Side-chain changes in an antibody Fv against a Mesorhizobium carrier domain

The target was a carrier domain-containing protein from Mesorhizobium sp.

Target sequence: MGGMKLIREVYTGVDWPLLDSFGEHRPSRLMQDQVTEAIYAAIEEVNLQLPHEQRLEKSLQTRFFGPDGSGLDSLGLVNLIVLVEQKVEEHAGKSISLVNDEVMSLSDSPFESVAKLSNFITSQLQS

Starting Fv: VH: EVQLVESGGGLVQPGGSLRLSCAASGFNSKMFDMVWVRQAPGKGLEWVAFIRLFTDNKYYADTMKGRFTISRDNSKNTLYLQMNSLRAEDTAVYYCTRFFLLRELRNVWGQGTLVTVSS VL: DIQMTQSPSSLSASVGDRVTITCSASSSVSYLYWYQQKPGKSPKPWIYRASNLYSGVPSRFSGSGSGTDFTLTISSLQPEDFATYYCQHYSESSRTFGQGTKVEIK

The two are predicted to dock like this:
């Protein structure tokens, strides 16, 4: 994003693990911060396979699909899912399955945006 | 109970129109490629059209271009096929199917709806 | 669109025979699927991504191939295997089927 954009456009909306970095008695890292960090790591790897003009931003507001067909295609979604599952296990130490009949029946799809995906994964890991 | 139920087939004269519906239940159809496939009596399978998951991107077999329109109503979890300028060769059973590339989700087919184009 | 050609169009075989069906694409494909269909029924997913059996498919079935040439093999044909088999490629813009191979009782 351009230089006129504030820091929120670049590292948007989610408190990155700054809380973990600043705590004297290092409190446990917030699960949602770990999940969001894992999603960003997955985006970074997906982007290596995308043309520069199609790359996803690392932002909570990032949408994985656009209404005119912009964003990921079907293979891109599958790659994202696999990478997110892998990175979540690496970052948070817990495994999750994002593709099953229960998830694929949700009316409010977790795959619409980074924020929705992060909220969904976090809620699954904390239950 | 993942199910796809096609409806709207019937007898229509050449040059006529029909709209087919496919009601999805047990899953959110927005999350799948949704596909129409047809089969003429005694013949093989022929893809007609599909809508890509999460988007409004629509794809048609070359032979269907310009006469058929696929659409999806996410609020009703329903896929549609508008068929115009029908011809005798469009006589077929029309199947609705979902498709997802990842192995954990089985691709599911409806039971089909018969379209007969005849004088 | 990529053209998919199956061979043979039909075959007659006896229970216990080894059966081989081929599917050739006019240009290289990454994702190939097989379906089994019995008369009056919807097609059933059978093999995904060239070589992987869907759950419930008997182990006597196998798939192989890559690029333009793919094979479905039945190692020892059983009475319930008499059906028509279709290959299909998948791409982001098309999903063409082969014309089918009918397996009949000799």
């Amino acid at each position: 994003m351009g230089g006129m954009k504030l820091i929120r456009e670049v590292y948007t909306g989610v408190d990155w693990p700054l809380l973990d970095s600043f705590g004297e008695h290092r409190p446990s890292r917030l699960m949602q911060d770990q999940v969001t960090e894992a999603i960003y790591a997955a985006i970074e790897e997906v982007n290596l396979q995308l043309p520069h003009e199609q790359r996803l931003e690392k932002s909570l507001q990032t949408r994985f699909f656009g209404p005119d067909g912009s964003g990921l295609d079907s293979l891109g979604l599958v790659n994202l899912i696999v990478l997110v599952e892998q990175k979540v296990e690496e970052h948070a130490g817990k495994s999750i399955s994002l593709v099953n009949d229960e998830v694929m029946s949700l009316s409010d799809s977790p795959f619409e945006s980074v924020a929705k995906l992060s909220n969904f994964i976090t809620s699954q890991l904390q239950s | 109970e993942v199910q796809l139920v096609e409806s709207g087939g019937g007898l229509v004269q050449p040059g006529g129109s029909l709209r087919l519906s496919c009601a999805a239940s047990g899953f959110n159809s927005k999350m799948f490629d949704m596909v129409w496939v047809r089969q003429a009596p005694g013949k093989g399978l022929e893809w007609v059209a599909f809508i890509r998951l999460f988007t409004d991107n629509k794809y048609y077999a070359d032979t269907m271009k310009g006469r058929f329109t696929i659409s999806r109503d996410n609020s009703k979890n329903t896929l549609y096929l508008q068929m115009n300028s029908l011809r005798a060769e469009d006589t077929a059973v029309y199947y609705c199917t979902r498709f997802f590339l990842l192995r954990e989700l089985r691709n599911v087919w409806g039971q089909g709806t018969l379209v007969t184009v005849s004088s | 669109d990529i053209q998919m050609t199956q061979s043979p169009s039909s075959l007659s075989a006896s229970v216990g025979d080894r059966v081989t069906i081929t599917c050739s694409a006019s240009s290289s494909v990454s994702y190939l699927y097989w379906y089994q269909q019995k008369p009056g029924k919807s097609p059933k997913p059978w093999i995904y991504r060239a070589s992987n059996l869907y759950s419930g498919v008997p182990s006597r079935f196998s798939g192989s191939g890559s690029g333009t040439d793919f094979t479905l093999t039945i190692s020892s044909l059983q009475p319930e295997d008499f059906a028509t088999y279709y290959c299909q490629h998948y791409s982001e813009s098309s999903r063409t089927f082969g014309q089918g191979t009918k397996v009949e009782i000799k």

The site combined helical residues, including Ser74, Leu75, Val78 and Met104, with the loops around Phe65 and Ser109. Binder residues are marked HC or LC for heavy or light chain, unmarked residues are the target's, and numbering is sequential along each chain. All structures and binding effects were computed, not measured. Each mutant was built on and compared with the baseline, the best design up to then.

HC D33S replaced an aspartate that hydrogen-bonded to Ser74. It was predicted to weaken binding. The mutant could not be placed reliably, but serine may have been too short to keep that bond.

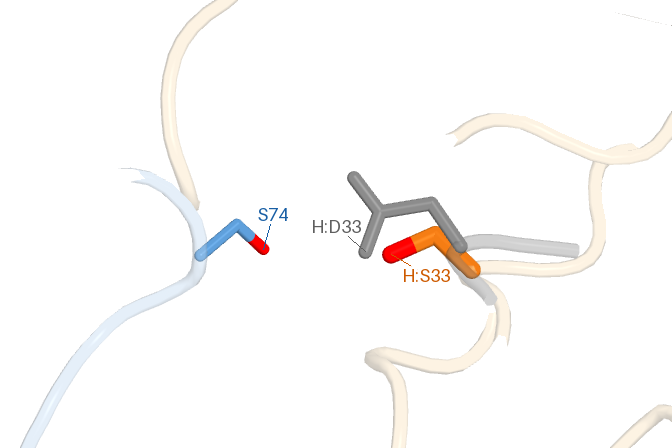
HC D33S near Ser74, with the old side chain gray, the new one orange and target residues blue. These views use one predicted model apiece and draw its polar contacts as dashes; the text follows the consensus of the predictions, so the two can differ.

HC M31F + LC E92Q changed a methionine lying against Met104 and Ser109, and a glutamate close to the like-charged Asp73. The prediction was a much worse binder. Removing a repulsion should help in principle, but with no dependable pose, the loss could not be assigned to either mutation.

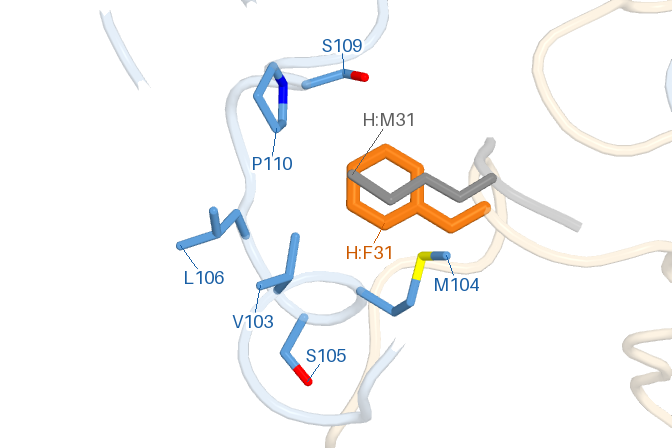
HC M31F with Met104, Leu106 and Ser109.

HC G26L + F54Y altered a glycine that grazed Ser105 and a phenylalanine nestled against Phe65, Leu77, Ser109 and Phe111. This mutant was probably a far weaker binder than the baseline. Its placement was uncertain; either lost glycine flexibility or a hydroxyl in greasy surroundings could have been responsible.

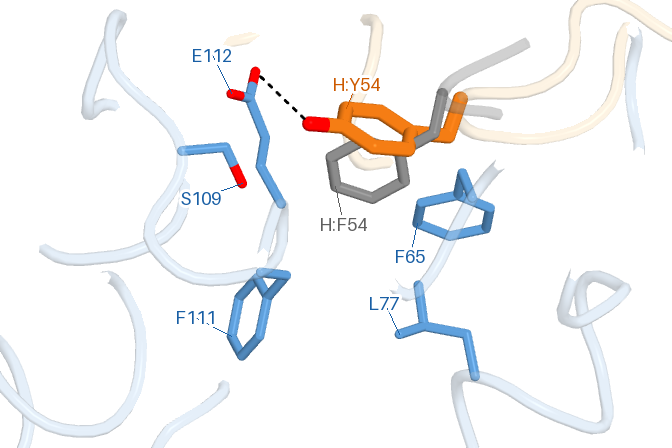
HC F54Y with Phe65, Leu77, Ser109 and Phe111.

HC L105A shortened a leucine in contact with Val99, Asn100 and Met104. Its computed binding fell far below the baseline's. No trustworthy pose emerged, though alanine was presumably too small to cover this largely hydrophobic patch.

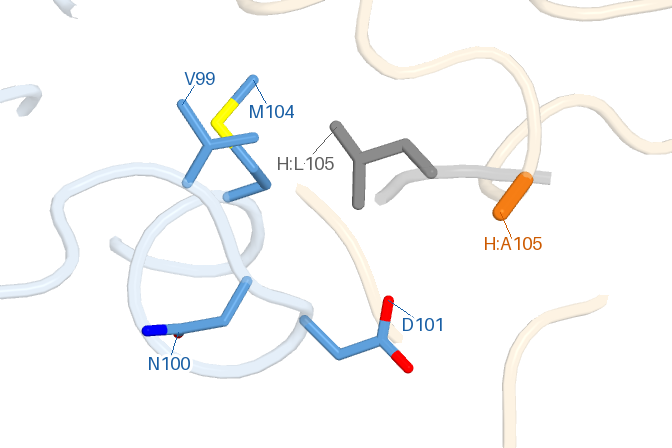
HC L105A, laid onto the earlier design's pose, with Val99, Asn100 and Met104.

HC N28L + K30S replaced an asparagine hydrogen-bonded to the backbone of Met104 and Leu106, and a lysine salt-bridged to Glu112. This form was expected to grip much less tightly. The binding mode was unresolved, but leucine has no polar side chain and serine no charge, so either could have cost an anchor.

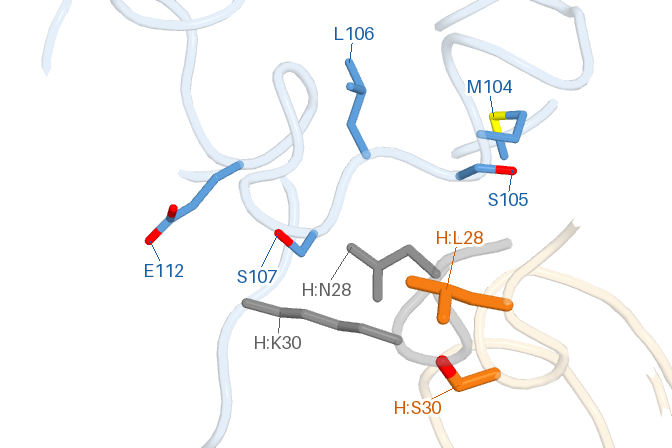
HC N28L + K30S with Met104, Leu106 and Glu112.

HC L105P again changed the leucine beside Val99, Asn100 and Met104. It was predicted to weaken binding sharply. The model settled on no clear pose; proline's short reach and constrained backbone may both have suited this spot poorly.

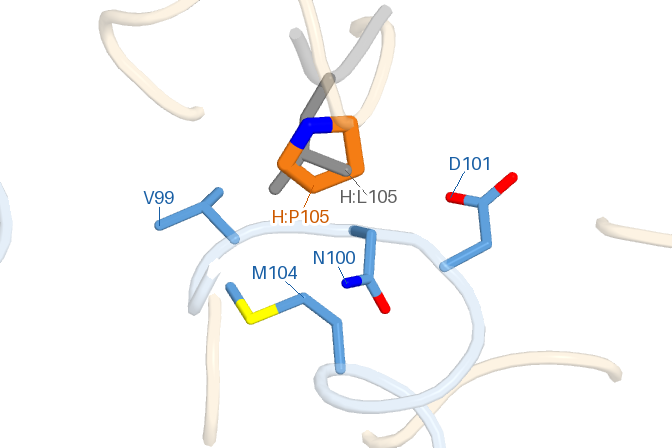
HC L105P with Val99, Asn100 and Met104.

HC N28G + N57P removed the asparagine bonded to Met104 and Leu106, and another that brushed Asp68 and Gly69. The result was a worse predicted binder, with no reliable placement. Both mutants lacking HC Asn28 had lost ground, suggesting that it mattered, although neither isolated it.

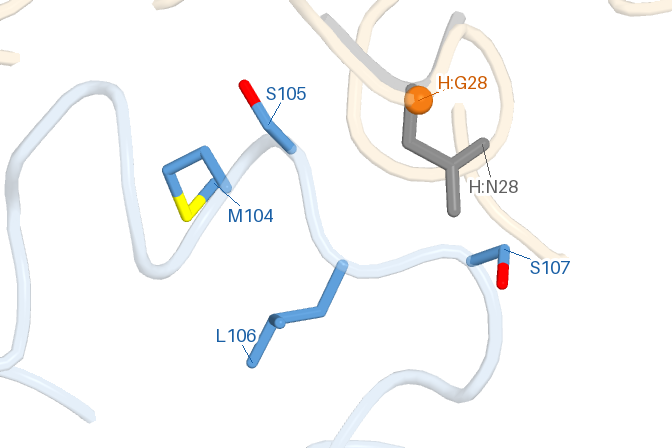
HC N28G with Met104, Ser105 and Leu106.

HC L105I swapped the leucine on Val99, Asn100 and Met104 for its isomer. This mutant was probably a far stronger binder and became the baseline. Isoleucine kept Val99 and Asn100 but gave up Met104, so added contacts did not explain the gain. Its β-branched shape may have fitted better while retaining bulk that alanine and proline lacked.

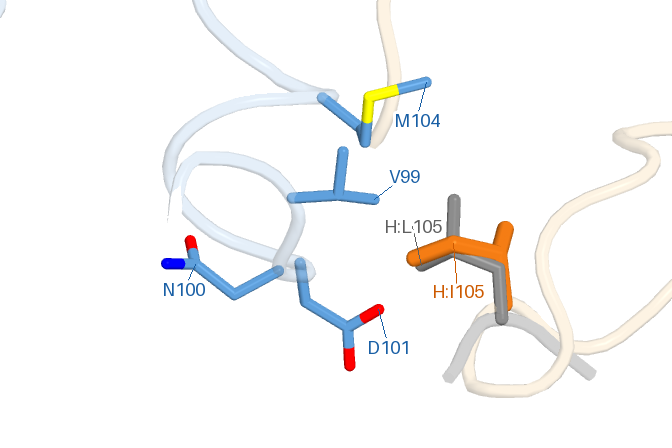
HC L105I with Val99, Asn100 and Met104.

HC M31Y + T55V + L101P + LC R49T changed a methionine now touching Met104, Leu106 and Ser109, a threonine on Phe65, a leucine on Leu75 and Val78, and an arginine without steady contact. The mutant outperformed the baseline in predicted binding, and all four mutations were carried forward. HC Tyr31 added packing against Phe111 and a hydrogen bond to the Leu106 backbone. HC Val55 and HC Pro101 kept their predecessors' partners, while LC Thr49 made no lasting contact. Elsewhere, hydrogen bonds formed to Ser105 and Ser107, and HC Leu53 took over bonding to Ser74 from HC Asp33 while losing Phe65 and Leu77. Tyrosine's combination of ring and hydroxyl was a plausible contributor, but was not tested alone.

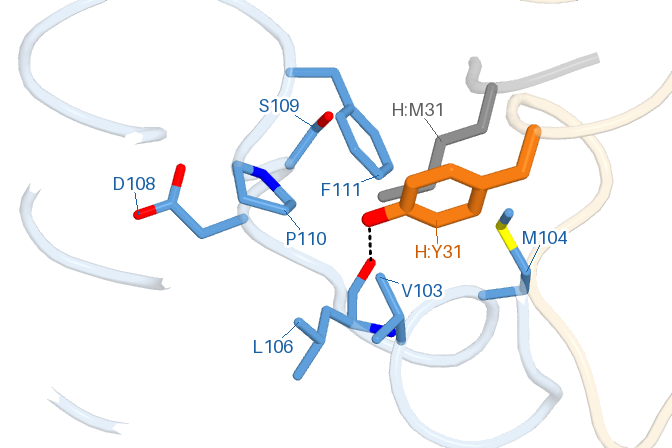
HC M31Y with Met104, Leu106, Ser109 and Phe111.

HC F54M replaced the ring resting on Phe65, Leu77 and Phe111. This form was expected to grip about as tightly and was not kept. Methionine held Phe65 and Leu77 but lost Phe111, while LC Tyr31 picked up Leu75. A flexible hydrophobe apparently sufficed here.

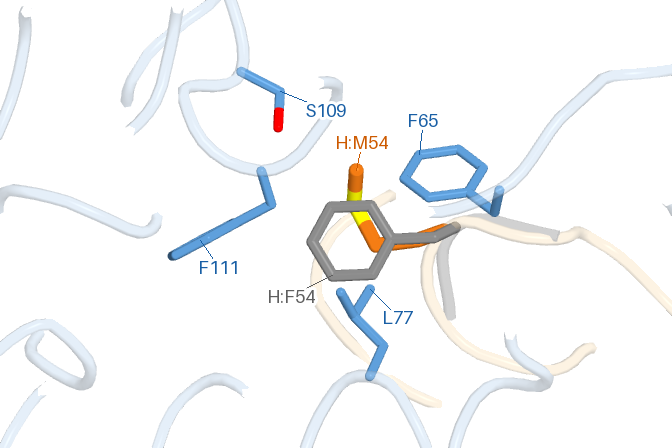
HC F54M with Phe65, Leu77 and Phe111.

HC F100G + L102R changed a phenylalanine against Val78, Val99 and Met104, and a leucine against Leu75 and Val78. The pair was predicted to strengthen binding and entered the baseline. HC Gly100 made no steady contact, whereas HC Arg102 kept the leucine's packing and hydrogen-bonded to Asn79, as befits a long chain with a polar tip. The pose shifted: HC Tyr31 bonded to Ser109 and HC Arg52 to the Gly69 backbone, while bonds to Ser107 and Ser74 and the HC Phe54 contact with Leu77 disappeared. Removing the ring may have allowed this reseating, but the two effects could not be separated.

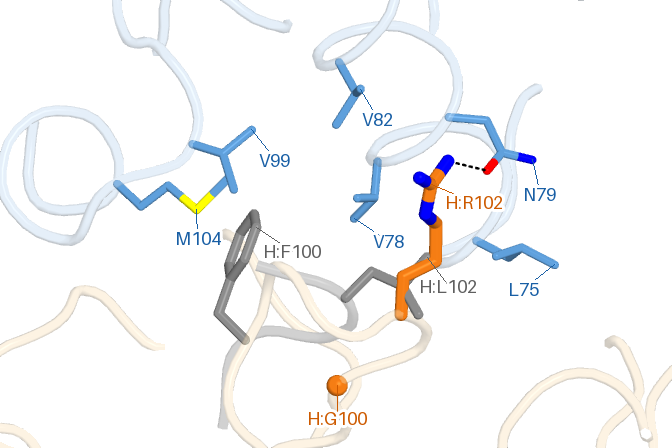
HC F100G + L102R with Leu75, Val78, Asn79, Val99 and Met104.

HC F54R + V55D put charges in place of a phenylalanine on Phe65 and Ser109 and a valine on Phe65. The prediction was a worse binder. HC Arg54 hydrogen-bonded to Gln54 and Gly66 and lay along Gly69 to Leu72, with HC Asp55 against Gly69. Both had left Phe65. HC Tyr31 moved toward Phe65 and Glu112, losing Met104 and its Leu106 bond, and HC Asn28 lost its Met104 bond. The new polar contacts apparently did not repay those losses.

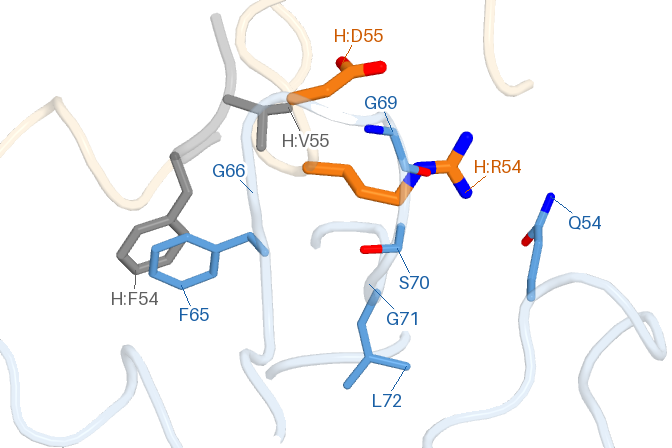
HC F54R + V55D, with the old binder laid onto the new pose, near Gln54, Phe65, Gly66 and Gly69.

HC S29L enlarged a serine that had no consistent target contact. The mutant was probably an equally good binder, and the baseline stood. Leucine did not engage the target either, which likely explained the tolerance, although HC Lys30 regained Ser107 and HC Phe54 regained Phe111.

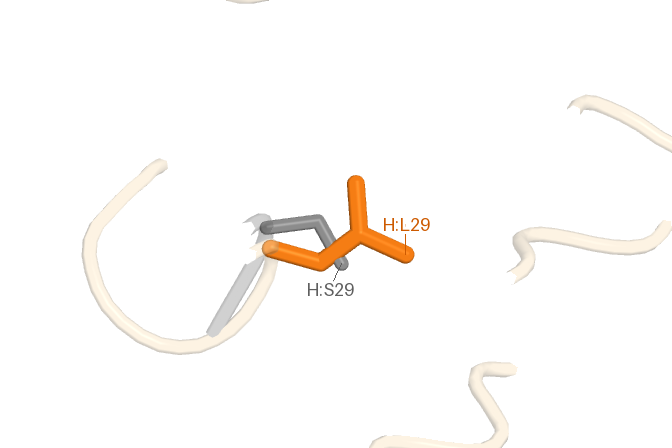
HC S29L, with no target residue close enough to draw.

HC R52Y replaced an arginine that lay against Gly69 and hydrogen-bonded to the backbone of Gly69 and Leu72. Its modelled binding fell short of the baseline's. Tyrosine only skimmed Gly69 and Asp73, and HC Tyr31 lost its Ser109 bond. Arginine's multiple donors probably suited the loop's carbonyls better than a lone hydroxyl.

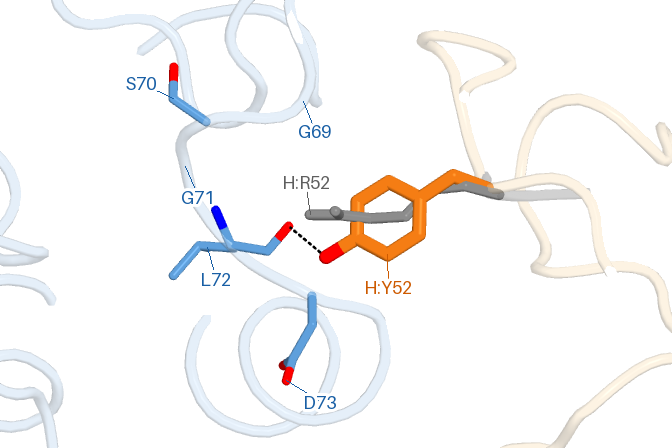
HC R52Y with Gly69, Leu72 and Asp73.

HC L53P + LC Y31R changed a leucine touching Phe65, Asp73, Ser74 and Leu77, and a tyrosine on Leu75. This form was expected to grip far less tightly. HC Pro53 retained only Phe65, while LC Arg31 kept Leu75 and formed a salt bridge with Asp73. HC Asp33 regained Ser74, but HC Tyr31 lost its Ser109 bond and HC Glu104 left Val82. Lost leucine packing may have outweighed the new charge pair, though neither mutation was isolated.

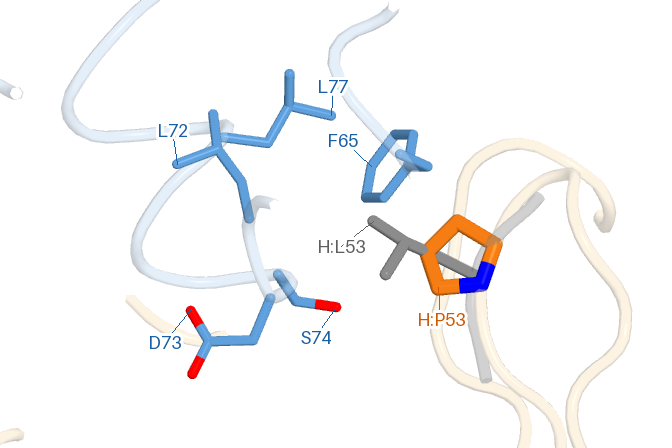
HC L53P with Phe65, Asp73, Ser74 and Leu77.

HC Y31M + V55H + R98Y + I105V replaced the tyrosine bonded to Leu106 and Ser109, the valine on Phe65, an arginine salt-bridged to Asp101, and the isoleucine on Val78 and Val99. Together they were predicted to weaken binding greatly. With several anchors altered and no credible pose, no single cause could be identified.

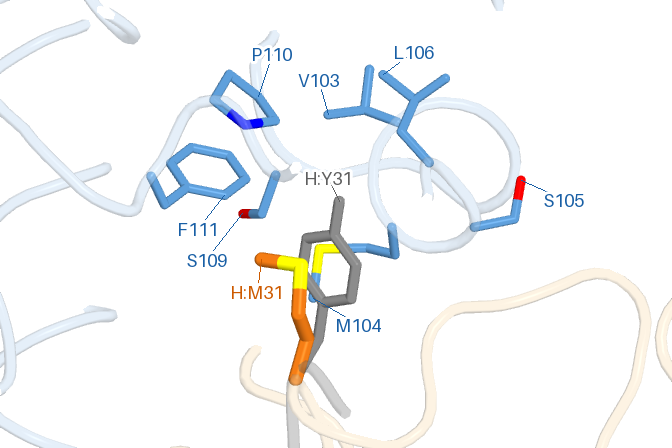
HC Y31M with Met104, Leu106, Ser109 and Phe111.

HC F27H changed a phenylalanine at the fringe of Met104 and Ser105. The prediction was essentially no change in binding, so it was not adopted. Histidine just reached Ser105, HC Tyr31 gained contact with Ser105, and HC Asn28 lost its Met104 bond. The position seemed too peripheral to matter much.

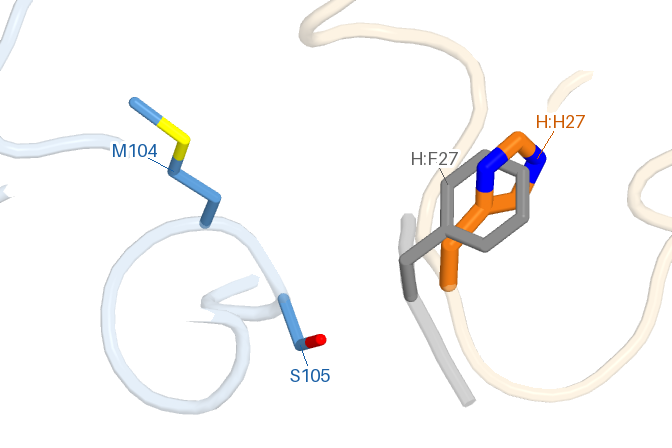
HC F27H with Met104 and Ser105.

The best design carried HC M31Y + T55V + F100G + L101P + L102R + L105I + LC R49T. It had a confidently modelled interface and was predicted to bind far better than the starting Fv.

Final Fv: VH: EVQLVESGGGLVQPGGSLRLSCAASGFNSKYFDMVWVRQAPGKGLEWVAFIRLFVDNKYYADTMKGRFTISRDNSKNTLYLQMNSLRAEDTAVYYCTRFGPRREIRNVWGQGTLVTVSS VL: DIQMTQSPSSLSASVGDRVTITCSASSSVSYLYWYQQKPGKSPKPWIYTASNLYSGVPSRFSGSGSGTDFTLTISSLQPEDFATYYCQHYSESSRTFGQGTKVEIK

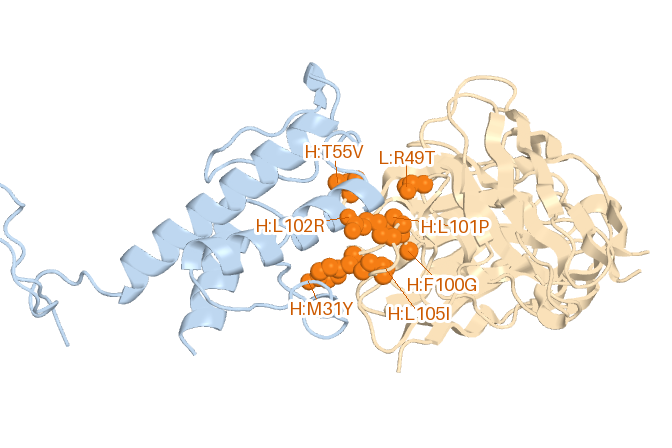
The final complex, with the target pale blue, the binder pale orange and side chains that differ from the start as orange spheres.

Overall, the predictions favored hydrophobic cover with polar anchors around it. The clearest preference was isoleucine at HC 105, against Val78 and Val99. Phe65 was best served by leucine at HC 53, phenylalanine or methionine at HC 54, and valine at HC 55. Proline at HC 101 and arginine at HC 102 covered Leu75 and Val78 beside glycine at HC 100, while tyrosine at HC 31 spanned Met104 to Phe111, although these residues arrived in combinations.

Among the polar anchors, the predictions favored arginine at HC 52 for the Gly69 and Leu72 backbone and aspartate over serine at HC 33. Less directly, they supported keeping HC Asn28 by Met104, HC Lys30 by Glu112 and HC Arg98 by Asp101. HC 27 and HC 29 tolerated the changes tried. The choices to avoid were alanine or proline at HC 105, tyrosine at HC 52, paired charges at HC 54 and HC 55 and, tentatively, proline at HC 53.